# Side-chain swaps in a minibinder for a PIN domain protein

The target is a PIN domain-containing protein from Sporolactobacillus terrae. Its site is a mainly helical surface with an adjoining strand and loop, faced by helices 1 and 4 of a 77-residue minibinder.

Target sequence: MKYKIIVDTNVFIHYFFDGDEASSYLIDHIDDFGRFLFSHNTIGELLYILKKISHEYQFTNEDIEDILHSAVDMFLYGKSVSTKLITVDELPVIRDPDDQMFVELAYAGNADYISSDDKRSGLFDLENAPFSCYTPKEFIKDKQ

Starting binder: NLFWILLEAYRPFEDGAEPEVRAAFSEAERAVENDDLDGMERAAERLEALKDTADPEYIPAVKVLLEELQEMIERRR

Predicted starting complex, target first:
């Protein structure tokens, strides 16, 4: 059985704009580990941020379309779930409210892993969670 | 085309969307499909209002689709 893996927005940013080796290995070889898991909230944030950063870097419309098309392809080939019915009082609350949507998704989708580079969000500090949180480098070290 | 790429990402969630979100997305789709500038402007006004009133789970979709529609309007599309 393949793992259900949430990839934090910052990891996608490092993939698309920074050429980060660990992020690229994980994303390019996602099928070796499992499948992406998204909610409409997380894919929406991803598309918004990718478009915003692309404009800030003054990318051409063609380059922006390539980036957004790639993200949508990953979303469509992965698994998506609604977080609308998740019971709020059963969810741990992390320090960074902008990343709470990943906690919601992890519980709604029964995620196995969250991959993130943001150690300050509180995701790595969760106790007794049914999923594990790793940076891309930590996540792929068994395969290198 | 960015608009269609963005709209395609939200079709799997369409059944769960509130009626006003569905209506705004549908109106935007029709306006873009028909190259209807007045329709695009009306759809943009509906999306702008939804940024403040839509269920939180749909706000990112509303924002990204609105921005793309506004760019199309500026290019006269």
């Amino acid at each position: 059985m393949k793992y259900k893996i949430i990839v934090d927005t910052n990891v996608f940013i490092h993939y698309f704009f920074d050429g980060d080796e660990a992020s690229s290995y994980l994303i390019d070889h996602i099928d070796d580990f499992g499948r992406f898991l998204f909610s409409h909230n997380t894919i929406g944030e991803l598309l918004y941020i990718l478009k915003k950063i692309s404009h800030e870097y003054q990318f051409t419309n063609e380059d922006i379309e390539d980036i957004l098309h790639s993200a949508v392809d990953m979303f469509l080939y992965g698994k998506s779930v609604s977080t609308k019915l998740i019971t709020v009082d059963e969810l741990p609350v992390i320090r960074d409210p902008d990343d709470q949507m990943f906690v919601e998704l992890a519980y709604a989708g029964n995620a196995d892993y969250i991959s993130s580079d943001d150690k300050r969000s509180g995701l790595f500090d969760l106790e007794n969670a049914p999923f594990s949180c790793y940076t891309p480098k930590e996540f792929i070290k068994d395969k290198q | 085309n960015l608009f269609w790429i963005l709209l395609e990402a939200y079709r799997p969630f369409e059944d769960g969307a509130e009626p006003e979100v569905r209506a705004a997305f549908s109106e935007a789709e029709r306006a873009v499909e028909n190259d209807d500038l007045d329709g695009m402007e009306r759809a943009a006004e509906r999306l702008e209002a939804l940024k403040d009133t839509a269920d939180p789970e749909y706000i990112p979709a509303v924002k990204v689709l609105l921005e793309e529609l506004q760019e199309m309007i500026e290019r006269r599309r």

Every structure and binding verdict here comes from computation, not experiment. Each round alters the current lead, initially the starting binder, and swaps carry forward only when their variant takes the lead.

## Round 1

Are leucine 6 to alanine and glutamate 57 to leucine worth keeping together?

Prediction: No, binding declines, with no reliable pose. Binder Leu6 had packed against target Leu47, and binder Glu57 had hydrogen-bonded to target His40. Either loss could be responsible.

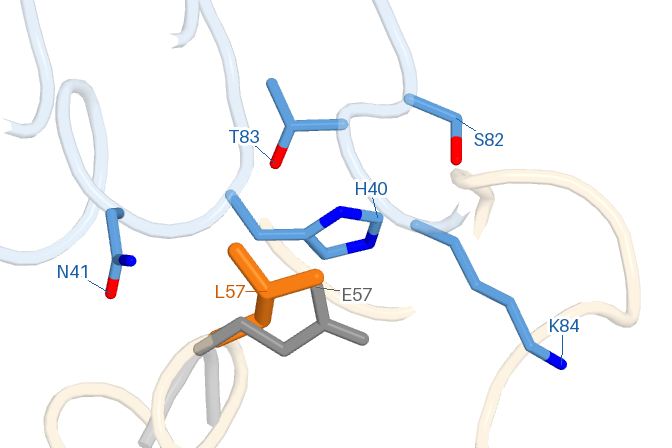
Glutamate 57 to leucine near target His40 and Ser82, with the old side chain gray, the new orange and target residues blue. The close-ups each come from a single predicted structure, whose polar contacts are dashed; some don't hold up in repeat predictions, and the text doesn't count them.

## Round 2

What happens to affinity with tyrosine 10 to phenylalanine and glutamate 14 to glutamine?

Prediction: It rises sharply, making this the current lead. Binder position 10 trades His40 packing and a hydrogen bond to Gly44's backbone for packing on target Gly44 and Leu47, a plausible home for a nonpolar ring. Neither residue at 14 makes steady contact, but the swaps' contributions cannot be separated.

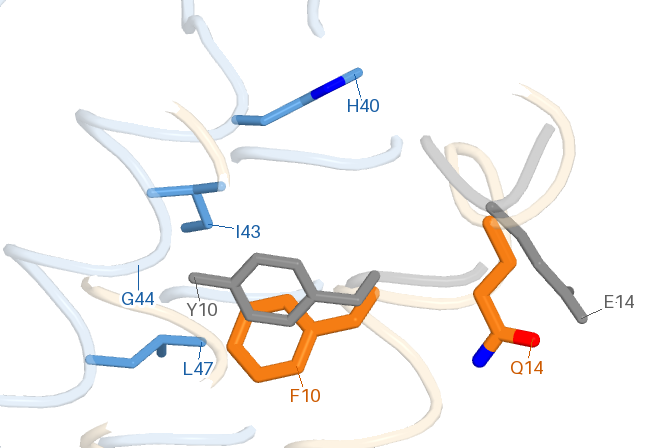
Tyrosine 10 to phenylalanine and glutamate 14 to glutamine, with target His40, Gly44 and Leu47.

## Round 3

Does glutamate 18 to proline make a stronger or weaker binder?

Prediction: Weaker. This binder loop position, previously without steady contact, now grazes target Lys84, while binder Glu57 loses hydrogen bonds to target Asn41 and Ser82. A stiffer loop may shift the fit.

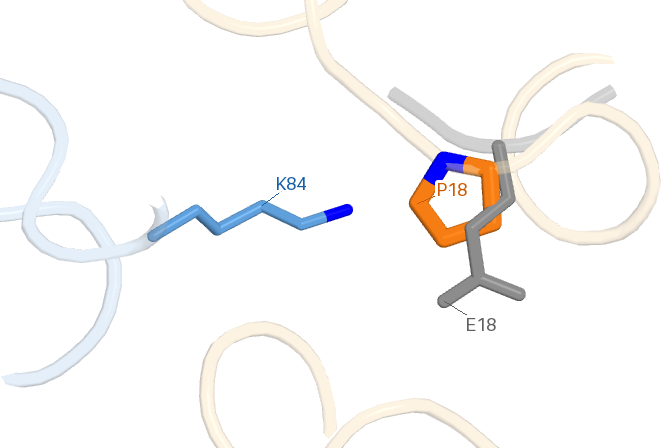
Glutamate 18 to proline, with target Lys84.

## Round 4

Does the leucine 6 to phenylalanine variant bind more tightly than the current lead?

Prediction: No, less tightly. The helix 1 ring keeps target Leu47 and adds Lys51 and Leu68, but binder Glu57 loses its backbone bond to target Asn41. The extra bulk may unsettle distant contacts.

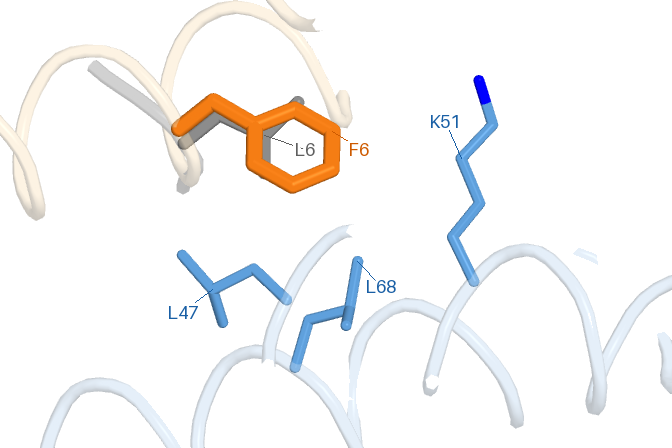
Leucine 6 to phenylalanine, with target Leu47, Lys51 and Leu68.

## Round 5

Is proline 56 to glutamine worth adopting?

Prediction: Not especially; binding barely changes and the current lead stays. Both helix 4 residues only brush target Asn41, consistent with a peripheral position.

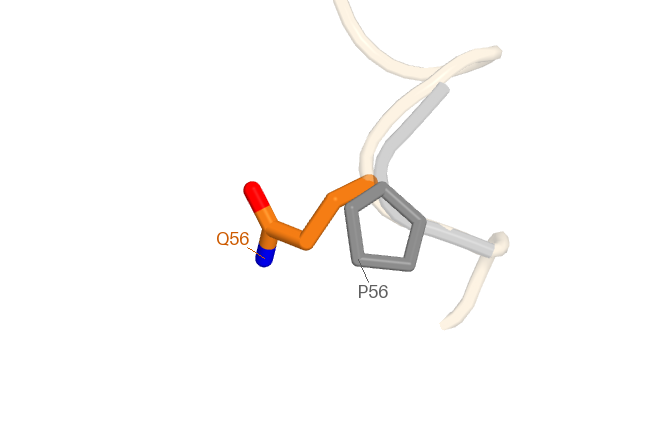
Proline 56 to glutamine, with no target residue close enough to draw.

## Round 6

How does affinity respond to glutamate 67 to aspartate?

Prediction: It rises, and this becomes the current lead. Both acids on helix 4 form a salt bridge with target Lys51, so the contacts leave the gain unexplained. Perhaps the shorter chain sacrifices less flexibility on binding.

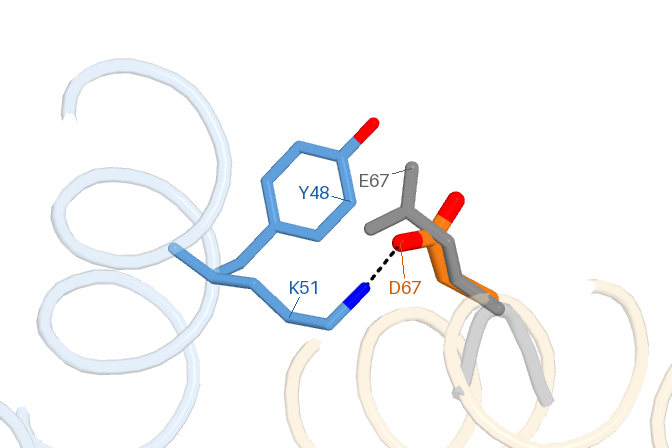
Glutamate 67 to aspartate, with target Tyr48 and Lys51.

## Round 7

Would isoleucine 5 to alanine strengthen or weaken binding?

Prediction: Weaken it greatly. On helix 1, Ile5 rests against target Glu65, Leu68 and His69; alanine reaches only His69. A methyl group probably leaves this patch underfilled.

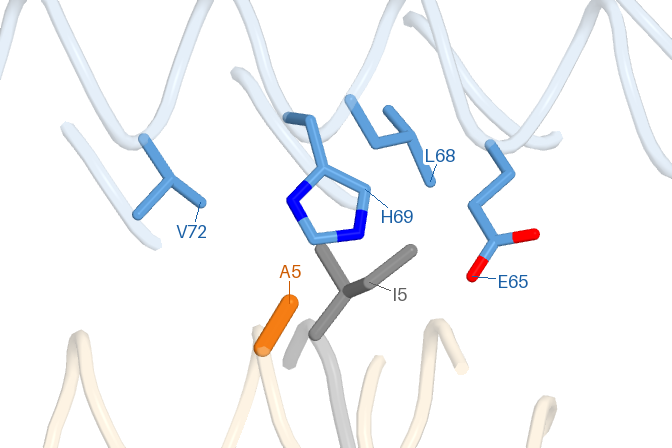
Isoleucine 5 to alanine, with target Glu65, Leu68 and His69.

## Round 8

Do leucine 2 to arginine and isoleucine 5 to serine tighten binding?

Prediction: No, it is far looser, and no dependable pose emerges. Binder Leu2 had covered target Ile64 and Glu65, beside Ile5's patch. Round 7 suggests that shrinking position 5 could suffice, leaving arginine's role unknown.

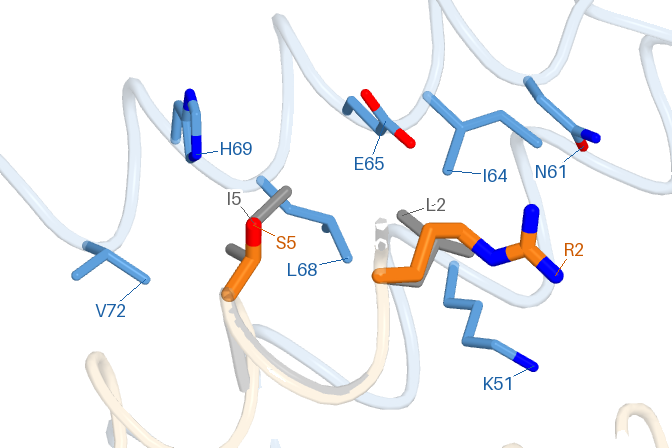
Leucine 2 to arginine and isoleucine 5 to serine, overlaid on the earlier pose, with target Ile64, Glu65 and Leu68.

## Round 9

Would proline 56 to isoleucine be worth keeping?

Prediction: No, binding declines steeply. The faint touch on target Asn41 disappears, and binder Glu57 and Pro60 lose contact with target Thr83 and Glu45, respectively. Since glutamine is tolerated, isoleucine's branching may disturb helix 4, though these small losses hardly explain the drop.

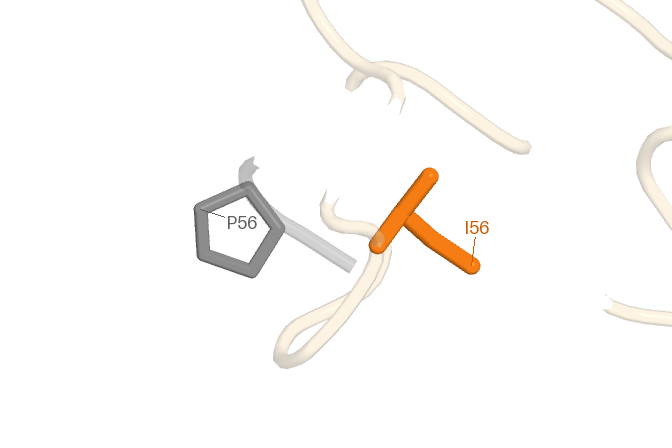
Proline 56 to isoleucine, with the old binder overlaid on the new pose and no target residue near enough to draw.

## Round 10

Where does affinity go with isoleucine 5 to valine and phenylalanine 13 to glutamate?

Prediction: It falls. Valine keeps target Leu68 and His69, exchanging Glu65 for Val72. Glutamate, also on helix 1, touches target His40 as the ring did. Both swaps shed nonpolar surface, and either may matter.

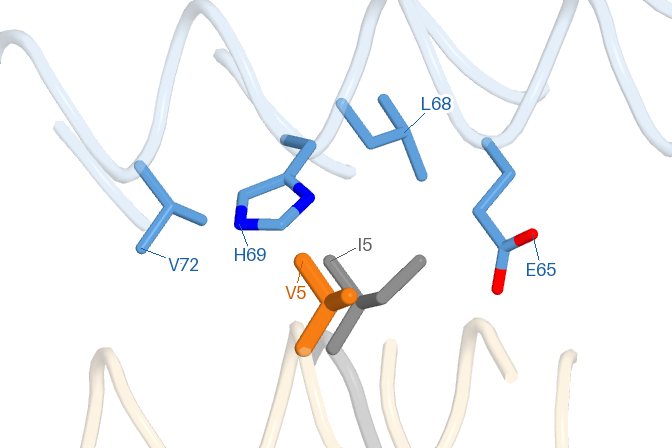
Isoleucine 5 to valine, with target Glu65, Leu68, His69 and Val72.

## Round 11

Is the binder stronger or weaker with phenylalanine 13 to aspartate?

Prediction: Weaker. Phenylalanine lies against target His40, whereas aspartate finds no steady partner. A short acid seems a poor substitute for a broad ring.

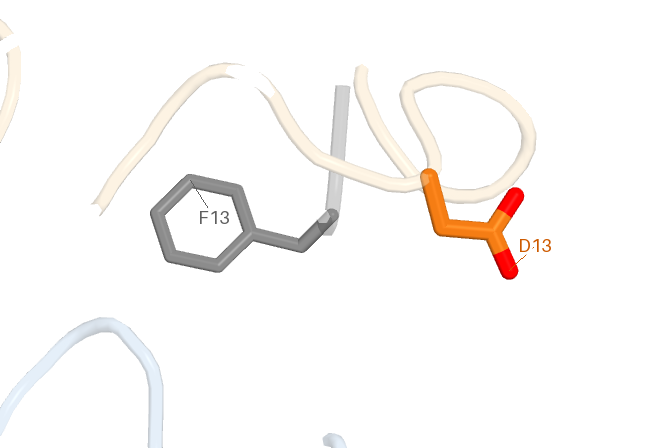
Phenylalanine 13 to aspartate, with the old binder overlaid on the new pose and no target residue within drawing range.

## Round 12

With leucine 2 to tryptophan and glutamate 8 to lysine, does the variant bind more tightly?

Prediction: No, much less tightly, and its placement is uncertain. On helix 1, Leu2 had met target Ile64 and Glu65, while Glu8 skimmed target Leu76. Crowding or charge reversal could be responsible.

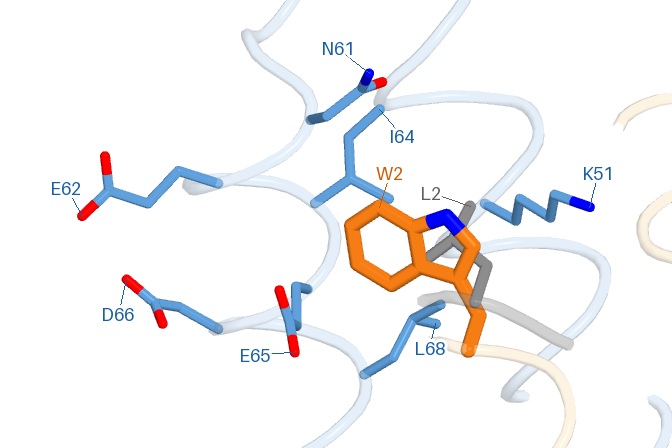
Leucine 2 to tryptophan, with target Ile64, Glu65 and Leu68.

## Round 13

Should aspartate 67 to glutamine be kept?

Prediction: No, binding declines sharply. The salt bridge to target Lys51 becomes a hydrogen bond from a neutral amide. Both acids fare better here, pointing to the importance of negative charge.

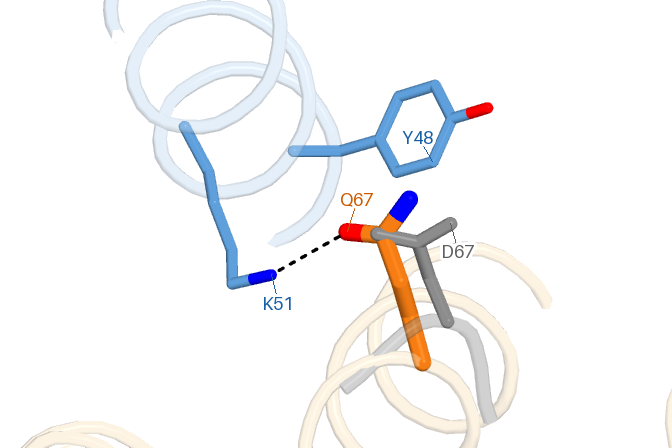
Aspartate 67 to glutamine, with target Tyr48 and Lys51.

## Round 14

What does glutamate 57 to glycine do to affinity?

Prediction: Affinity falls. From helix 4, Glu57 hydrogen-bonds to target His40, Asn41, Ser82, Thr83 and Lys84, partly through backbone atoms. Glycine merely grazes His40 and Asn41, so losing this network is the likely cause.

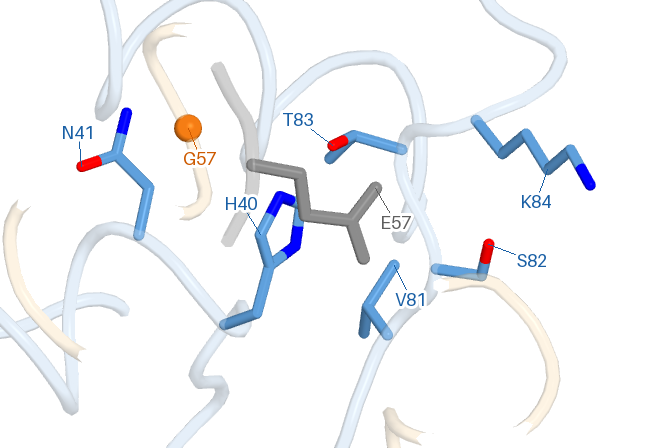
Glutamate 57 to glycine, with target His40, Asn41, Ser82, Thr83 and Lys84.

## Round 15

Does isoleucine 5 to histidine leave the binder stronger or weaker?

Prediction: Much weaker. Histidine keeps target His69, reaches Val72 and hydrogen-bonds to Asp73, but leaves Glu65 and Leu68. Binder Leu2 and Leu6 also lose their former partners. The polar ring apparently displaces helix 1.

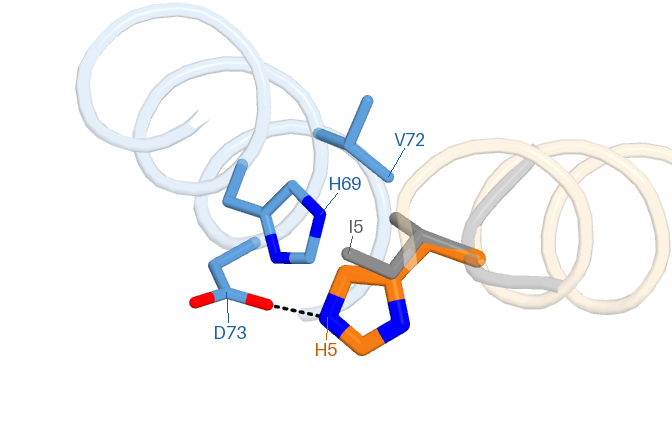
Isoleucine 5 to histidine, with the old binder overlaid on the new pose beside target His69, Val72 and Asp73.

## Round 16

Do lysine 63 to valine and glutamate 68 to tyrosine give tighter binding than the current lead?

Prediction: No, far looser, without a trustworthy pose. On helix 4, Lys63 had no steady contact, while Glu68 formed a salt bridge with target Lys51. Removing that charge is a plausible but unisolated cause.

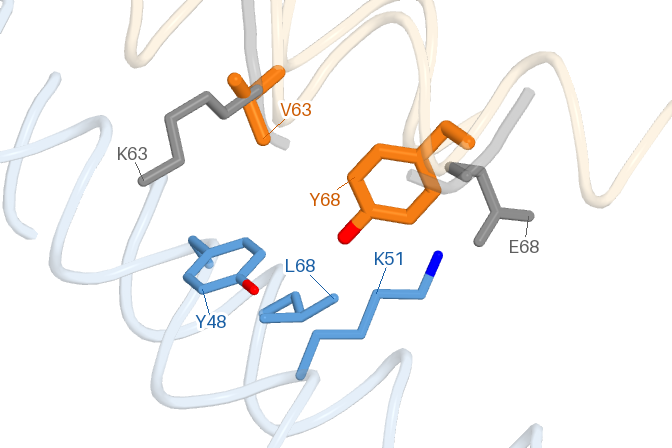
Lysine 63 to valine and glutamate 68 to tyrosine, with target Tyr48 and Lys51.

## Round 17

Does leucine 2 to glutamine merit keeping?

Prediction: Yes, binding improves, giving a new current lead. Glutamine retains target Ile64 and exchanges Glu65 for Leu68. Binder Val64 gains target Leu47, and binder Glu71 hydrogen-bonds to target His55. A flexible polar chain near helix 1's start may let both helices settle better.

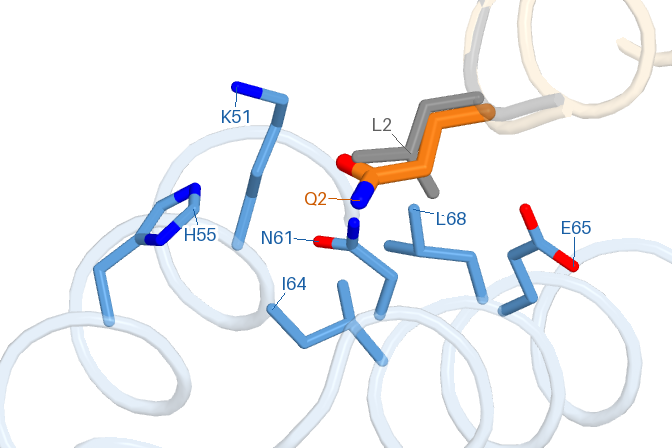
Leucine 2 to glutamine, with target Ile64, Glu65 and Leu68.

## Round 18

What happens to affinity with glutamate 57 to arginine and proline 60 to arginine?

Prediction: It falls steeply. Binder Arg57 reaches target His40 and Lys84 but drops the bonds to Asn41, Ser82 and Thr83. Arg60, also on helix 4, keeps proline's packing on target Asn41, Gly44 and Glu45, adding Met101 and a salt bridge to Glu45. The lost network may outweigh these gains, though neither swap is tested alone.

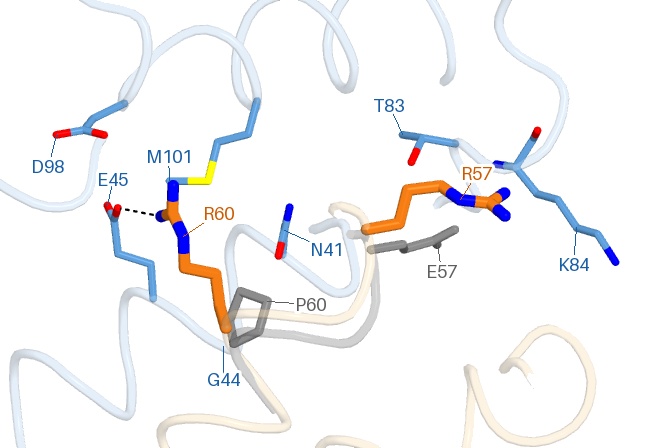
Glutamate 57 to arginine and proline 60 to arginine, with target Asn41, Glu45, Lys84 and Met101.

## What this target wants

The best design comes from round 17 and carries Gln2, Phe10, Gln14 and Asp67. It is predicted to bind far better than the start, with a confidently modelled interface.

Final binder: NQFWILLEAFRPFQDGAEPEVRAAFSEAERAVENDDLDGMERAAERLEALKDTADPEYIPAVKVLLDELQEMIERRR

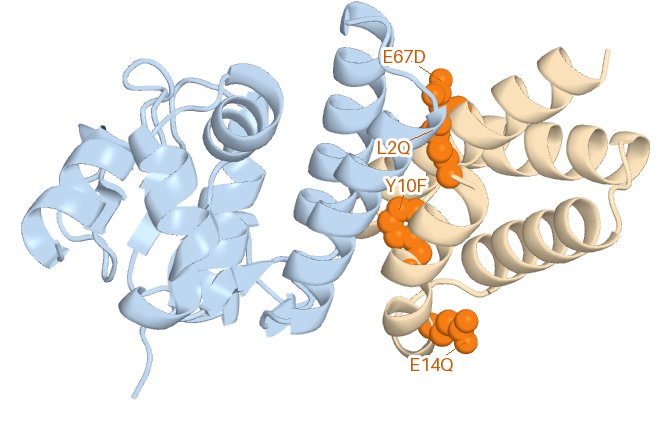
The final complex, with the target pale blue, the binder pale orange and side chains differing from the start as orange spheres.

On binder helix 1, the predictions favor well-fitted nonpolar side chains: Ile5 against target Leu68 and His69, Leu6 and Phe10 against Leu47, and Phe13 against His40 and Phe75. Glutamine suits position 2.

On helix 4, they favor Glu57 for hydrogen bonds around target His40 and Ser82, and an acid at 67, preferably aspartate, which joins binder Glu68 and Glu71 around target Lys51.

They argue against small or polar residues at 5, extra bulk at 6, aspartate at 13, proline at 18, isoleucine at 56, and removing the acids at 57 or 67.